Q: The target is a helix-turn-helix domain-containing protein from Actinomycetota, and the binder is a nanobody, numbered sequentially along its chain.

Target: MPARFVSIADVAETLSISSRQAYGLVTSGELPAIKVGKSWRIELTELEAYIQRQYADSQARVAAGDFGDEDER

Starting nanobody: QVQLQESGGGLVQAGGSLRLSCAASGNISSIVLTGWYRQAPGKERELVASIFSSGSTYYADSVKGRFTISRDNAKNTVYLQMNSLKPEDTAVYYCAALVARPSGDSDYTFRLKRYWGQGTQVTVSS

A model of the two together, with the target as the first chain:
Amino acid sequence: MPARFVSIADVAETLSISSRQAYGLVTSGELPAIKVGKSWRIELTELEAYIQRQYADSQARVAAGDFGDEDER
Amino acid sequence: QVQLQESGGGLVQAGGSLRLSCAASGNISSIVLTGWYRQAPGKERELVASIFSSGSTYYADSVKGRFTISRDNAKNTVYLQMNSLKPEDTAVYYCAALVARPSGDSDYTFRLKRYWGQGTQVTVSS
């Protein structure tokens, strides 16, 4: 299967966090990604692994957490 | 475009069982994660269980050991088997799918979109 990449905006929407928070996950290395020119690319397998790690760490602290997917205002 | 249809909800006595079904249609090969959420009156929607395209599963602590999520790829259907039901499980249950669609930038770039079903009511009486 060829690799599938998404943007920081997609990460932010998926995790229900701000774009700034998603950018921080990428630049800190918590969410492995590659930079192509000025754009970050996150492989879907890495996003899946990140989500699985957050579920596994639910008893501790998780980066995604306080907002529901549908709650905006 | 992905459409999700939930079924299998209903009224059941405490201790009983139900199996919810989420049938997916449309561009289903692009689904990367399917989950069950629930929303009780006056409460926020919460994730109950999810299954990745890889087969990995997640369960909320409140349902571990009682609920099982599974997938039948031939029918494009995700199931939630709910056993040992309690009155606090009463809620509208929603199926949601996270879909990766080509973005058009290259053969390797995608956009993620979440699709929701209409919900199915589960009521657990004492």

A: Every structure and every change in binding discussed here is a computed prediction, unconfirmed by measurement.

Q: What does S50T/F110Y do to the starting nanobody?

A: The variant is expected to be a stronger binder and becomes the incumbent, the design that further edits build on. In CDR2, threonine's extra methyl group turns a glancing contact with target Y55 into real packing. In CDR3, Y110 does what phenylalanine did, resting against target R4 and forming a backbone-to-backbone hydrogen bond with target F5. Neither edit can be credited alone.

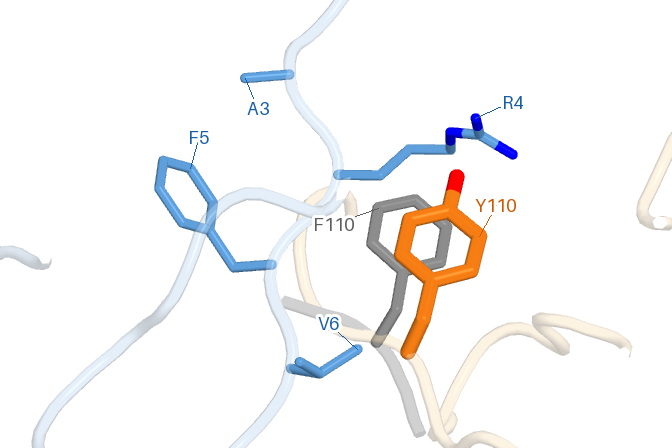
F110Y beside target A3, R4, F5 and V6, with the old side chain gray, the new one orange and the target's residues blue. Throughout, dashed lines are the polar contacts of just the one model drawn; the text counts only contacts that most of the models share.

Q: What about T50F/S54T/T109L/Y110I?

A: The predicted effect is strongly negative, so the incumbent stays. There, binder T50, T109 and Y110 lie against target Y55, R41 and R4 respectively, while S54 grazes target Q52. The variant cannot be placed reliably on the target, so no new contacts reveal which edit does the damage.

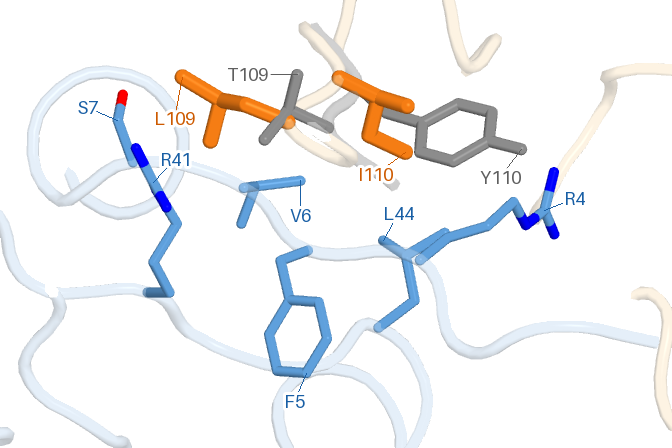
Y110I and T109L, with target R4, F5, V6, S7, R41 and L44.

Q: How does V32F, in CDR1, fare?

A: It is predicted to be beneficial and is carried forward. Valine scarcely reaches target L44 and E48, whereas phenylalanine settles against both and against target L47. The larger ring probably covers a partly hydrophobic patch of helix that valine leaves open. Binder S56 also gains a hydrogen bond to target E48.

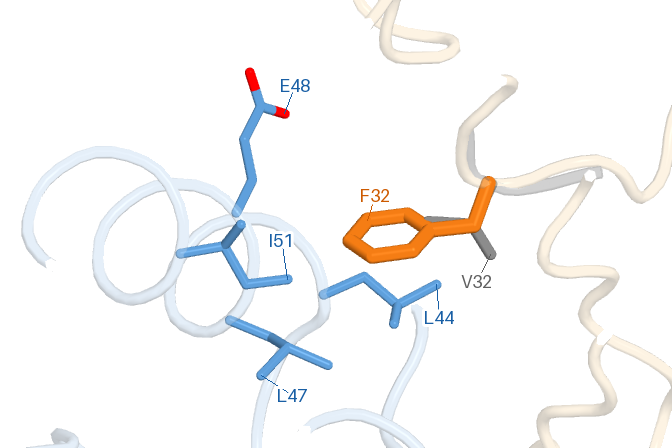
V32F near target L44, L47, E48 and I51, with the old binder laid onto the new pose.

Q: And F32M/L98I?

A: This is expected to be a weaker binder and is dropped. Methionine keeps the contacts with target L47 and E48 but gives up L44, and binder S56 loses its bond to E48. In CDR3, isoleucine at 98 meets target T14 just as leucine does. That casts suspicion on position 32, although the edits are not separated.

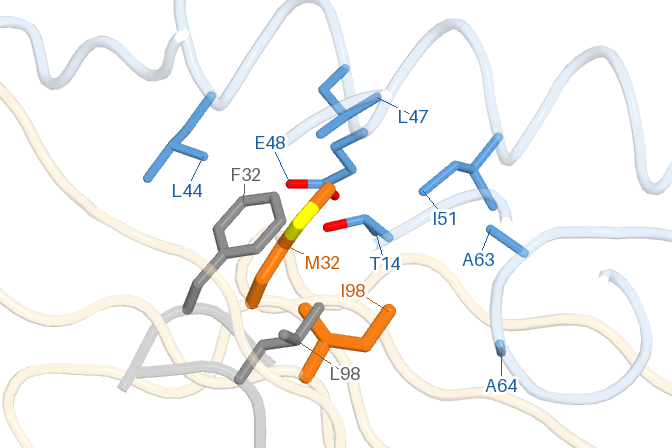
F32M and L98I, with target residues including T14, L44, L47 and E48.

Q: What happens with T109F in CDR3?

A: The predicted effect is positive, making this the incumbent. Threonine leans on target R41, while phenylalanine reaches target F5 as well. An aromatic ring suits both another ring and arginine's long, flat-tipped side chain, which may explain the gain. Elsewhere, binder S30 gains a hydrogen bond to target R4, and binder R111 loses a salt bridge with target D10.

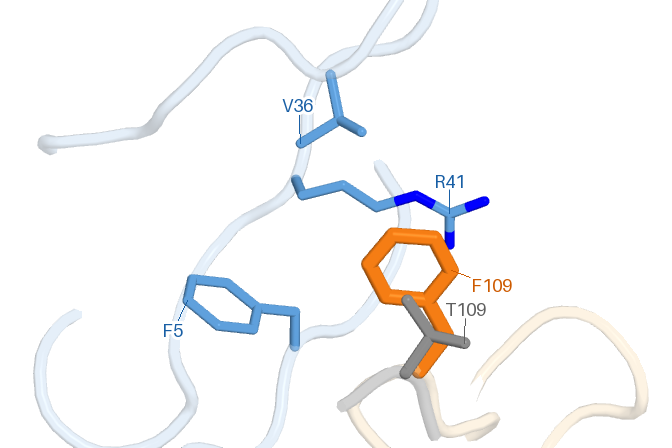
T109F with target F5, V36 and R41.

Q: What does F32I do?

A: It is predicted to be highly deleterious, and F32 stays. The ring's packing against target L44, L47 and E48 dwindles to faint contact with R4, L44 and E48. The nanobody shifts, losing the hydrogen bonds from S30 to target R4 and from T50 to target Y55, along with F52's contact with target E48, though binder Y37 now meets target A64. Hydrophobicity alone seems insufficient at 32 without the ring's reach and shape.

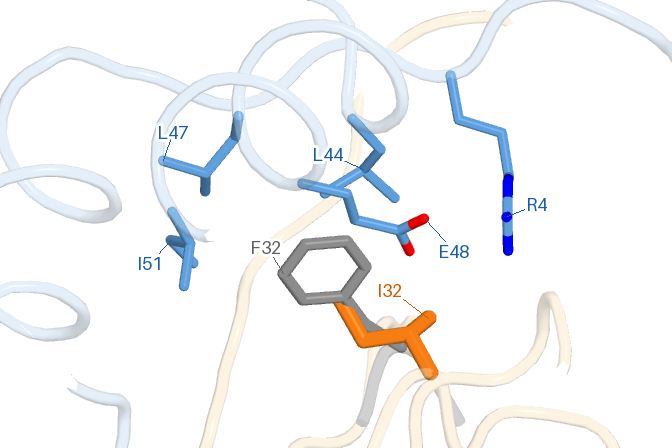
F32I amid target R4, L44, L47, E48 and I51.

Q: How about Y108R/R111G, both in CDR3?

A: The pair is predicted to be neutral and is not adopted. Arginine at 108 gives up tyrosine's contact with target P2 but keeps the main-chain hydrogen bond with target F5, which may be what matters there. Position 111 only brushes target D10 either way, and binder R114 gains a hydrogen bond to the backbone of target E13.

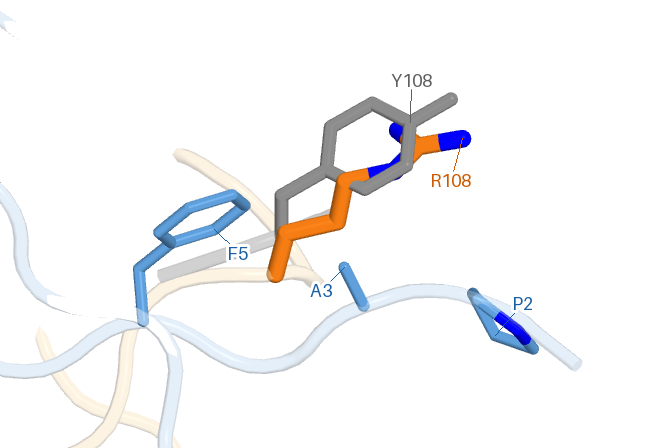
Y108R with target P2, A3 and F5.

Q: What comes of S53D in CDR2?

A: No real change in binding is predicted, so the incumbent stands. Serine hardly engages target R4, while aspartate forms a salt bridge with it but also sits near the negative charge of target E48. Attraction and repulsion may offset each other. The binder's framework residue L47 also picks up contact with target A63.

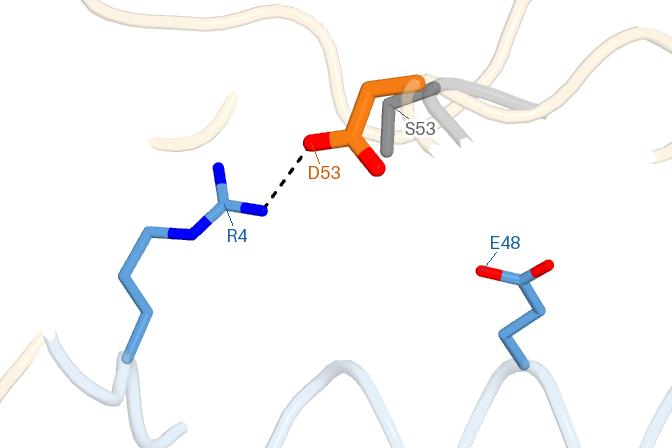
S53D with target R4 and E48.

Q: And Y58T, in the same loop?

A: This variant is expected to be a stronger binder and takes over as incumbent. Both side chains rest against target Y55, but with the smaller one the nanobody shifts. The backbone of binder T57 now hydrogen-bonds to target Q52, and binder R114 to the backbone of target E13. Lost are the bonds from S30 to target R4 and from T50 to target Y55, plus F52's packing against Q52. Removing bulk plausibly lets the nanobody sit better overall.

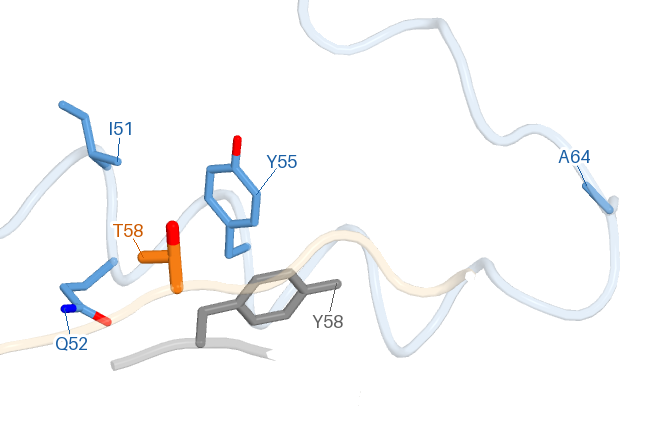
Y58T near target I51, Q52, Y55 and A64.

Q: What is the prediction for T57L/T58Q/F109Y/R111Y?

A: The predicted effect is negative, and none of these is kept. Binder position 57 loses its backbone bond to target Q52, although Q58 stays against target Y55 and adds a hydrogen bond to the backbone of target I51. The incumbent's F109 contacts target F5, V36 and R41, and the more polar tyrosine lets go of V36. Position 111 remains at the fringe of target D10, and R114's bond to target E13 disappears. The losses seem to outweigh the new bond, with no single edit clearly to blame.

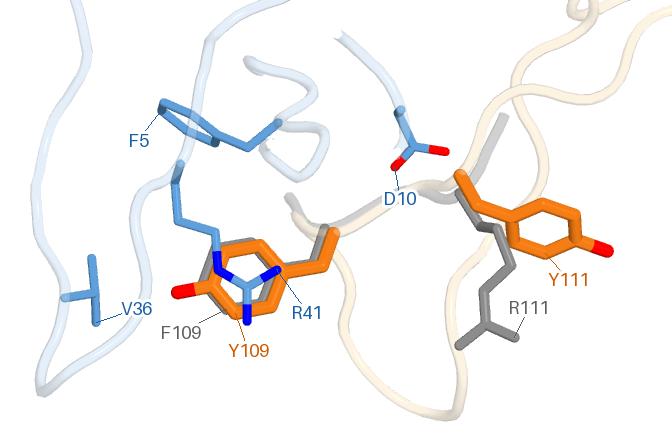
F109Y and R111Y, with target F5, D10, V36 and R41.

Q: What about Y59W/Y108H/Y110N/R111K?

A: It is expected to be a much weaker binder and is discarded. In the incumbent, Y59 and R111 only skim target Y55 and D10 respectively, while Y108 and Y110 bond to the backbone of target F5 and Y110 lies against target R4. The variant has no trustworthy bound arrangement to compare. As with the variant carrying Y110I, the ring at 110 is gone, which is suggestive, but other edits accompany it both times.

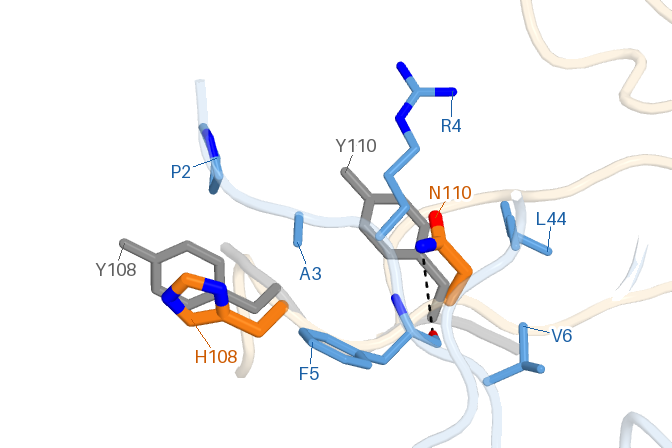
Y110N and Y108H, with target P2, A3, R4, F5, V6 and L44.

Q: How does T50S/S53D/S56G/R101Y turn out?

A: The combination is predicted to be beneficial and becomes the incumbent. Binder positions 50 and 101 have no lasting contact with the target before or after. D53 again bridges to target R4 while lying near target E48. Glycine at 56 gives up serine's hydrogen bond to E48 and only grazes target E48 and Q52. Binder Y108 gains contact with target A3, and F32 loses its contact with E48. These contacts do not readily explain the gain, particularly as S53D alone is neutral in an earlier design.

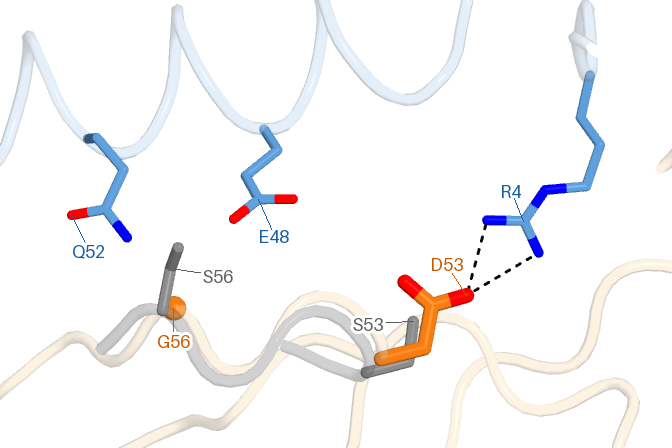
S56G and S53D, with target R4, E48 and Q52.

Q: What if that CDR2 glycine is changed, with G56L?

A: The predicted effect is negative, so glycine remains. Leucine presses against target E48 and Q52, which glycine hardly reaches, and binder D53 is no longer close to E48. However, binder T57 loses its backbone bond to Q52, and Y108 its contact with target A3. A bulky nonpolar group beside these polar residues may displace the loop, so added contact need not help.

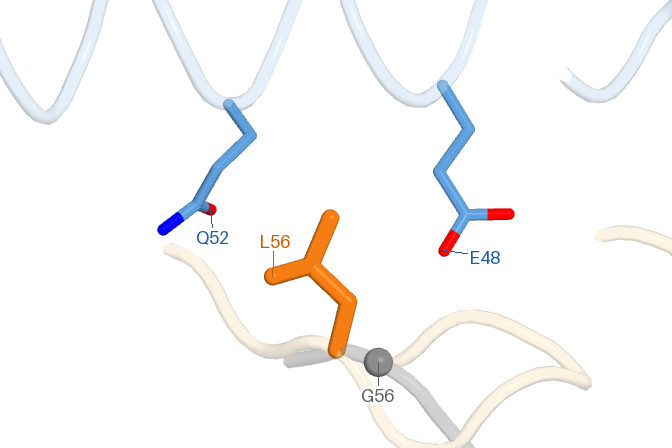
G56L beside target E48 and Q52.

Q: And T57Q/Y108M?

A: This is predicted to be neutral, leaving the incumbent in place. Glutamine at 57 preserves the backbone bond to target Q52. Methionine at 108 loses target A3 but retains both the packing and the main-chain bond with target F5. Because these bonds use the binder's backbone, they can survive a change of side chain.

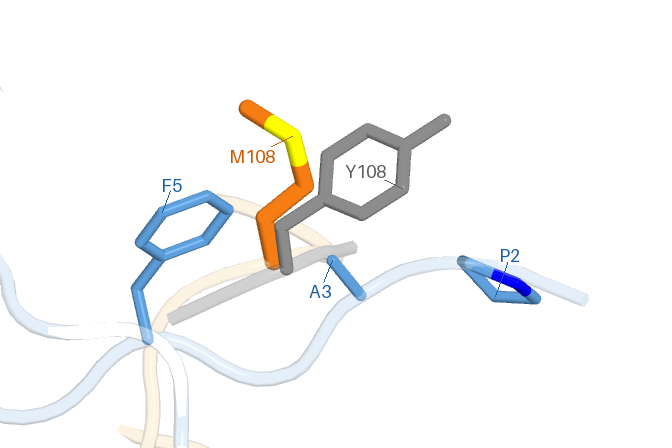
Y108M from the paired edit, with target P2, A3 and F5.

Q: What does Y108M do by itself?

A: Predicted binding is again about the same, and tyrosine is retained. Methionine keeps both interactions with target F5 and drops the contact with target A3, which therefore appears dispensable.

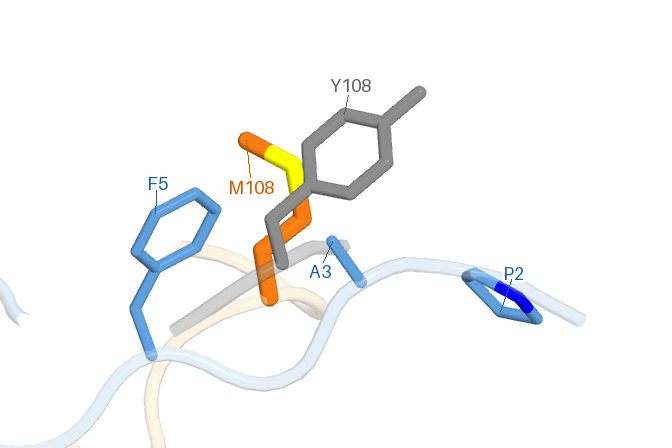
Y108M with target P2, A3 and F5.

Q: How about Y108V?

A: It too is predicted to be neutral and is not taken up. Though much smaller than tyrosine, valine still touches target A3 and F5 and keeps the backbone bond. The main chain seems to matter more here than the side chain.

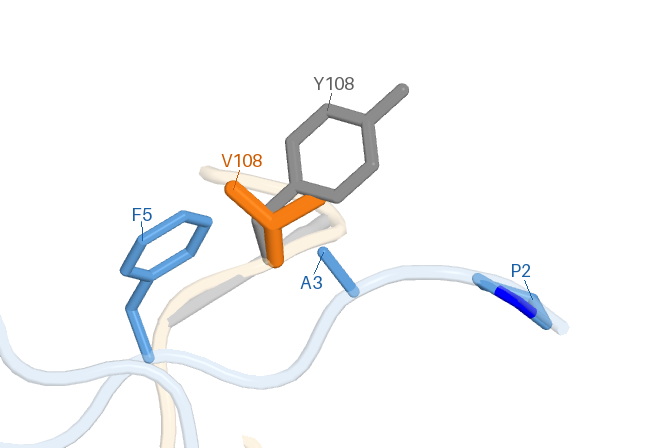
Y108V next to target P2, A3 and F5.

Q: Back in CDR1, what is the effect of F32N?

A: The predicted effect is strongly negative, and the incumbent holds. Phenylalanine sits against target L44, while the small, polar asparagine makes only slight contact with target L44 and R4. Binder D53 loses its salt bridge to R4 as well as its proximity to target E48, and T57 loses its bond to target Q52. New contacts from binder L47 to target Y55 and from R114 to the backbone of target T14 apparently cannot compensate. Again the site seems to favor a large nonpolar ring.

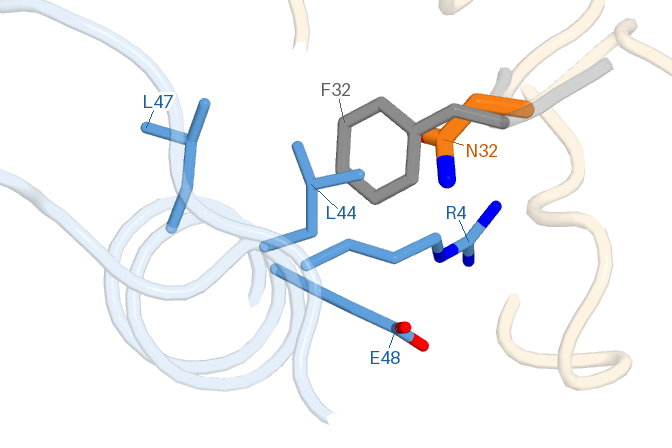
F32N amid target R4, L44, L47 and E48.

Q: What happens with D53E?

A: The edit is predicted to be neutral, so aspartate stays. The longer glutamate keeps the salt bridge with target R4 while escaping the like charge of target E48, and binder R114 gains a bond to the backbone of target T14. Since relieving the repulsion brings no evident benefit, it is probably a minor cost and an incomplete explanation for the neutrality of S53D.

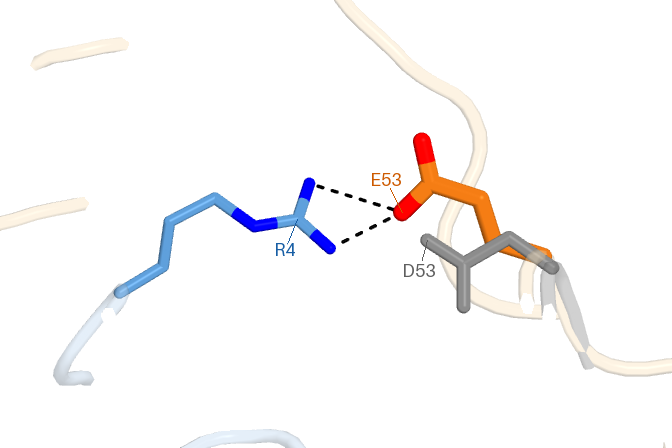
D53E with target R4.

Q: And its CDR2 neighbor, with S54I?

A: That variant is expected to be a weaker binder and is set aside. Serine's hydroxyl hydrogen-bonds to target E48, whereas isoleucine can only lie against it, and binder T57 loses its backbone bond to target Q52. As with G56L, nonpolar bulk seems a poor match for this polar stretch of helix.

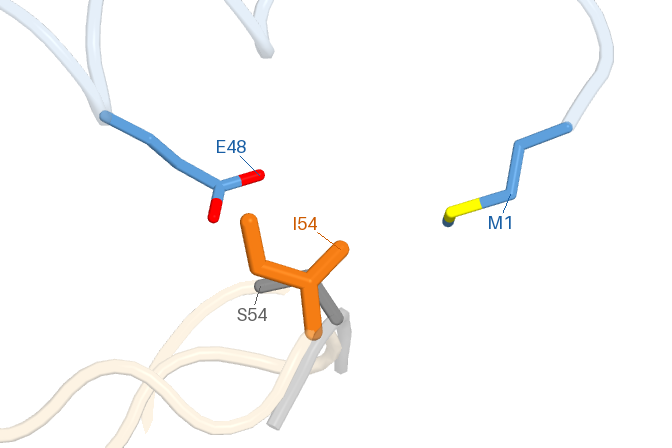
S54I with target M1 and E48.

Q: Which design comes out best overall?

A: It is the incumbent carrying V32F/S53D/S56G/Y58T/R101Y/T109F/F110Y, with position 50 back at serine. It is expected to be a much stronger binder than the starting nanobody, and its interface is predicted with confidence.

Final nanobody: QVQLQESGGGLVQAGGSLRLSCAASGNISSIFLTGWYRQAPGKERELVASIFDSGGTTYADSVKGRFTISRDNAKNTVYLQMNSLKPEDTAVYYCAALVAYPSGDSDYFYRLKRYWGQGTQVTVSS

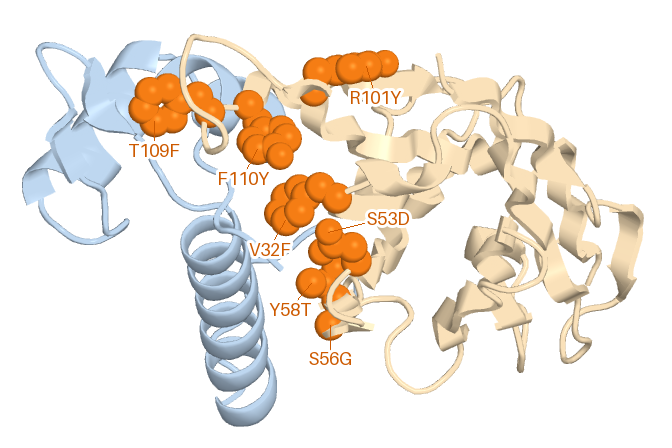
The whole final complex, with the target pale blue, the binder pale orange and side chains that differ from the start as orange spheres.

Q: What does this target want from a binder?

A: The predictions favor phenylalanine at binder position 32, against target L44, and at 109, against target F5, V36 and R41. Each is supported by an edit made alone. They also favor a CDR3 whose backbone pairs with target F5 through positions 108 and 110. Position 108 accepts varied side chains, while 110, lying against target R4, is probably best kept aromatic. Further CDR3 contacts in the model join binder L98 to target T14, R111 to D10, L112 to V6, D10 and L44, and R114 to the backbone of E13, though no variant isolates their worth.

In CDR2, binder F52 covers target E48 and I51, and the predictions favor small residues nearby: serine at 54 to bond with E48, glycine over leucine at 56, and threonine over tyrosine at 58, against target Y55. Either acidic residue at 53 can pair with target R4, without a clear benefit of its own. The binder's framework adds a hydrogen bond from K64 to target Q59.

The predictions disfavor smaller or polar replacements for binder F32 and bulky nonpolar side chains at 54 or 56. They also caution against disturbing the backbone hydrogen bond from binder position 57 to target Q52, whose loss repeatedly accompanies weaker predicted binding.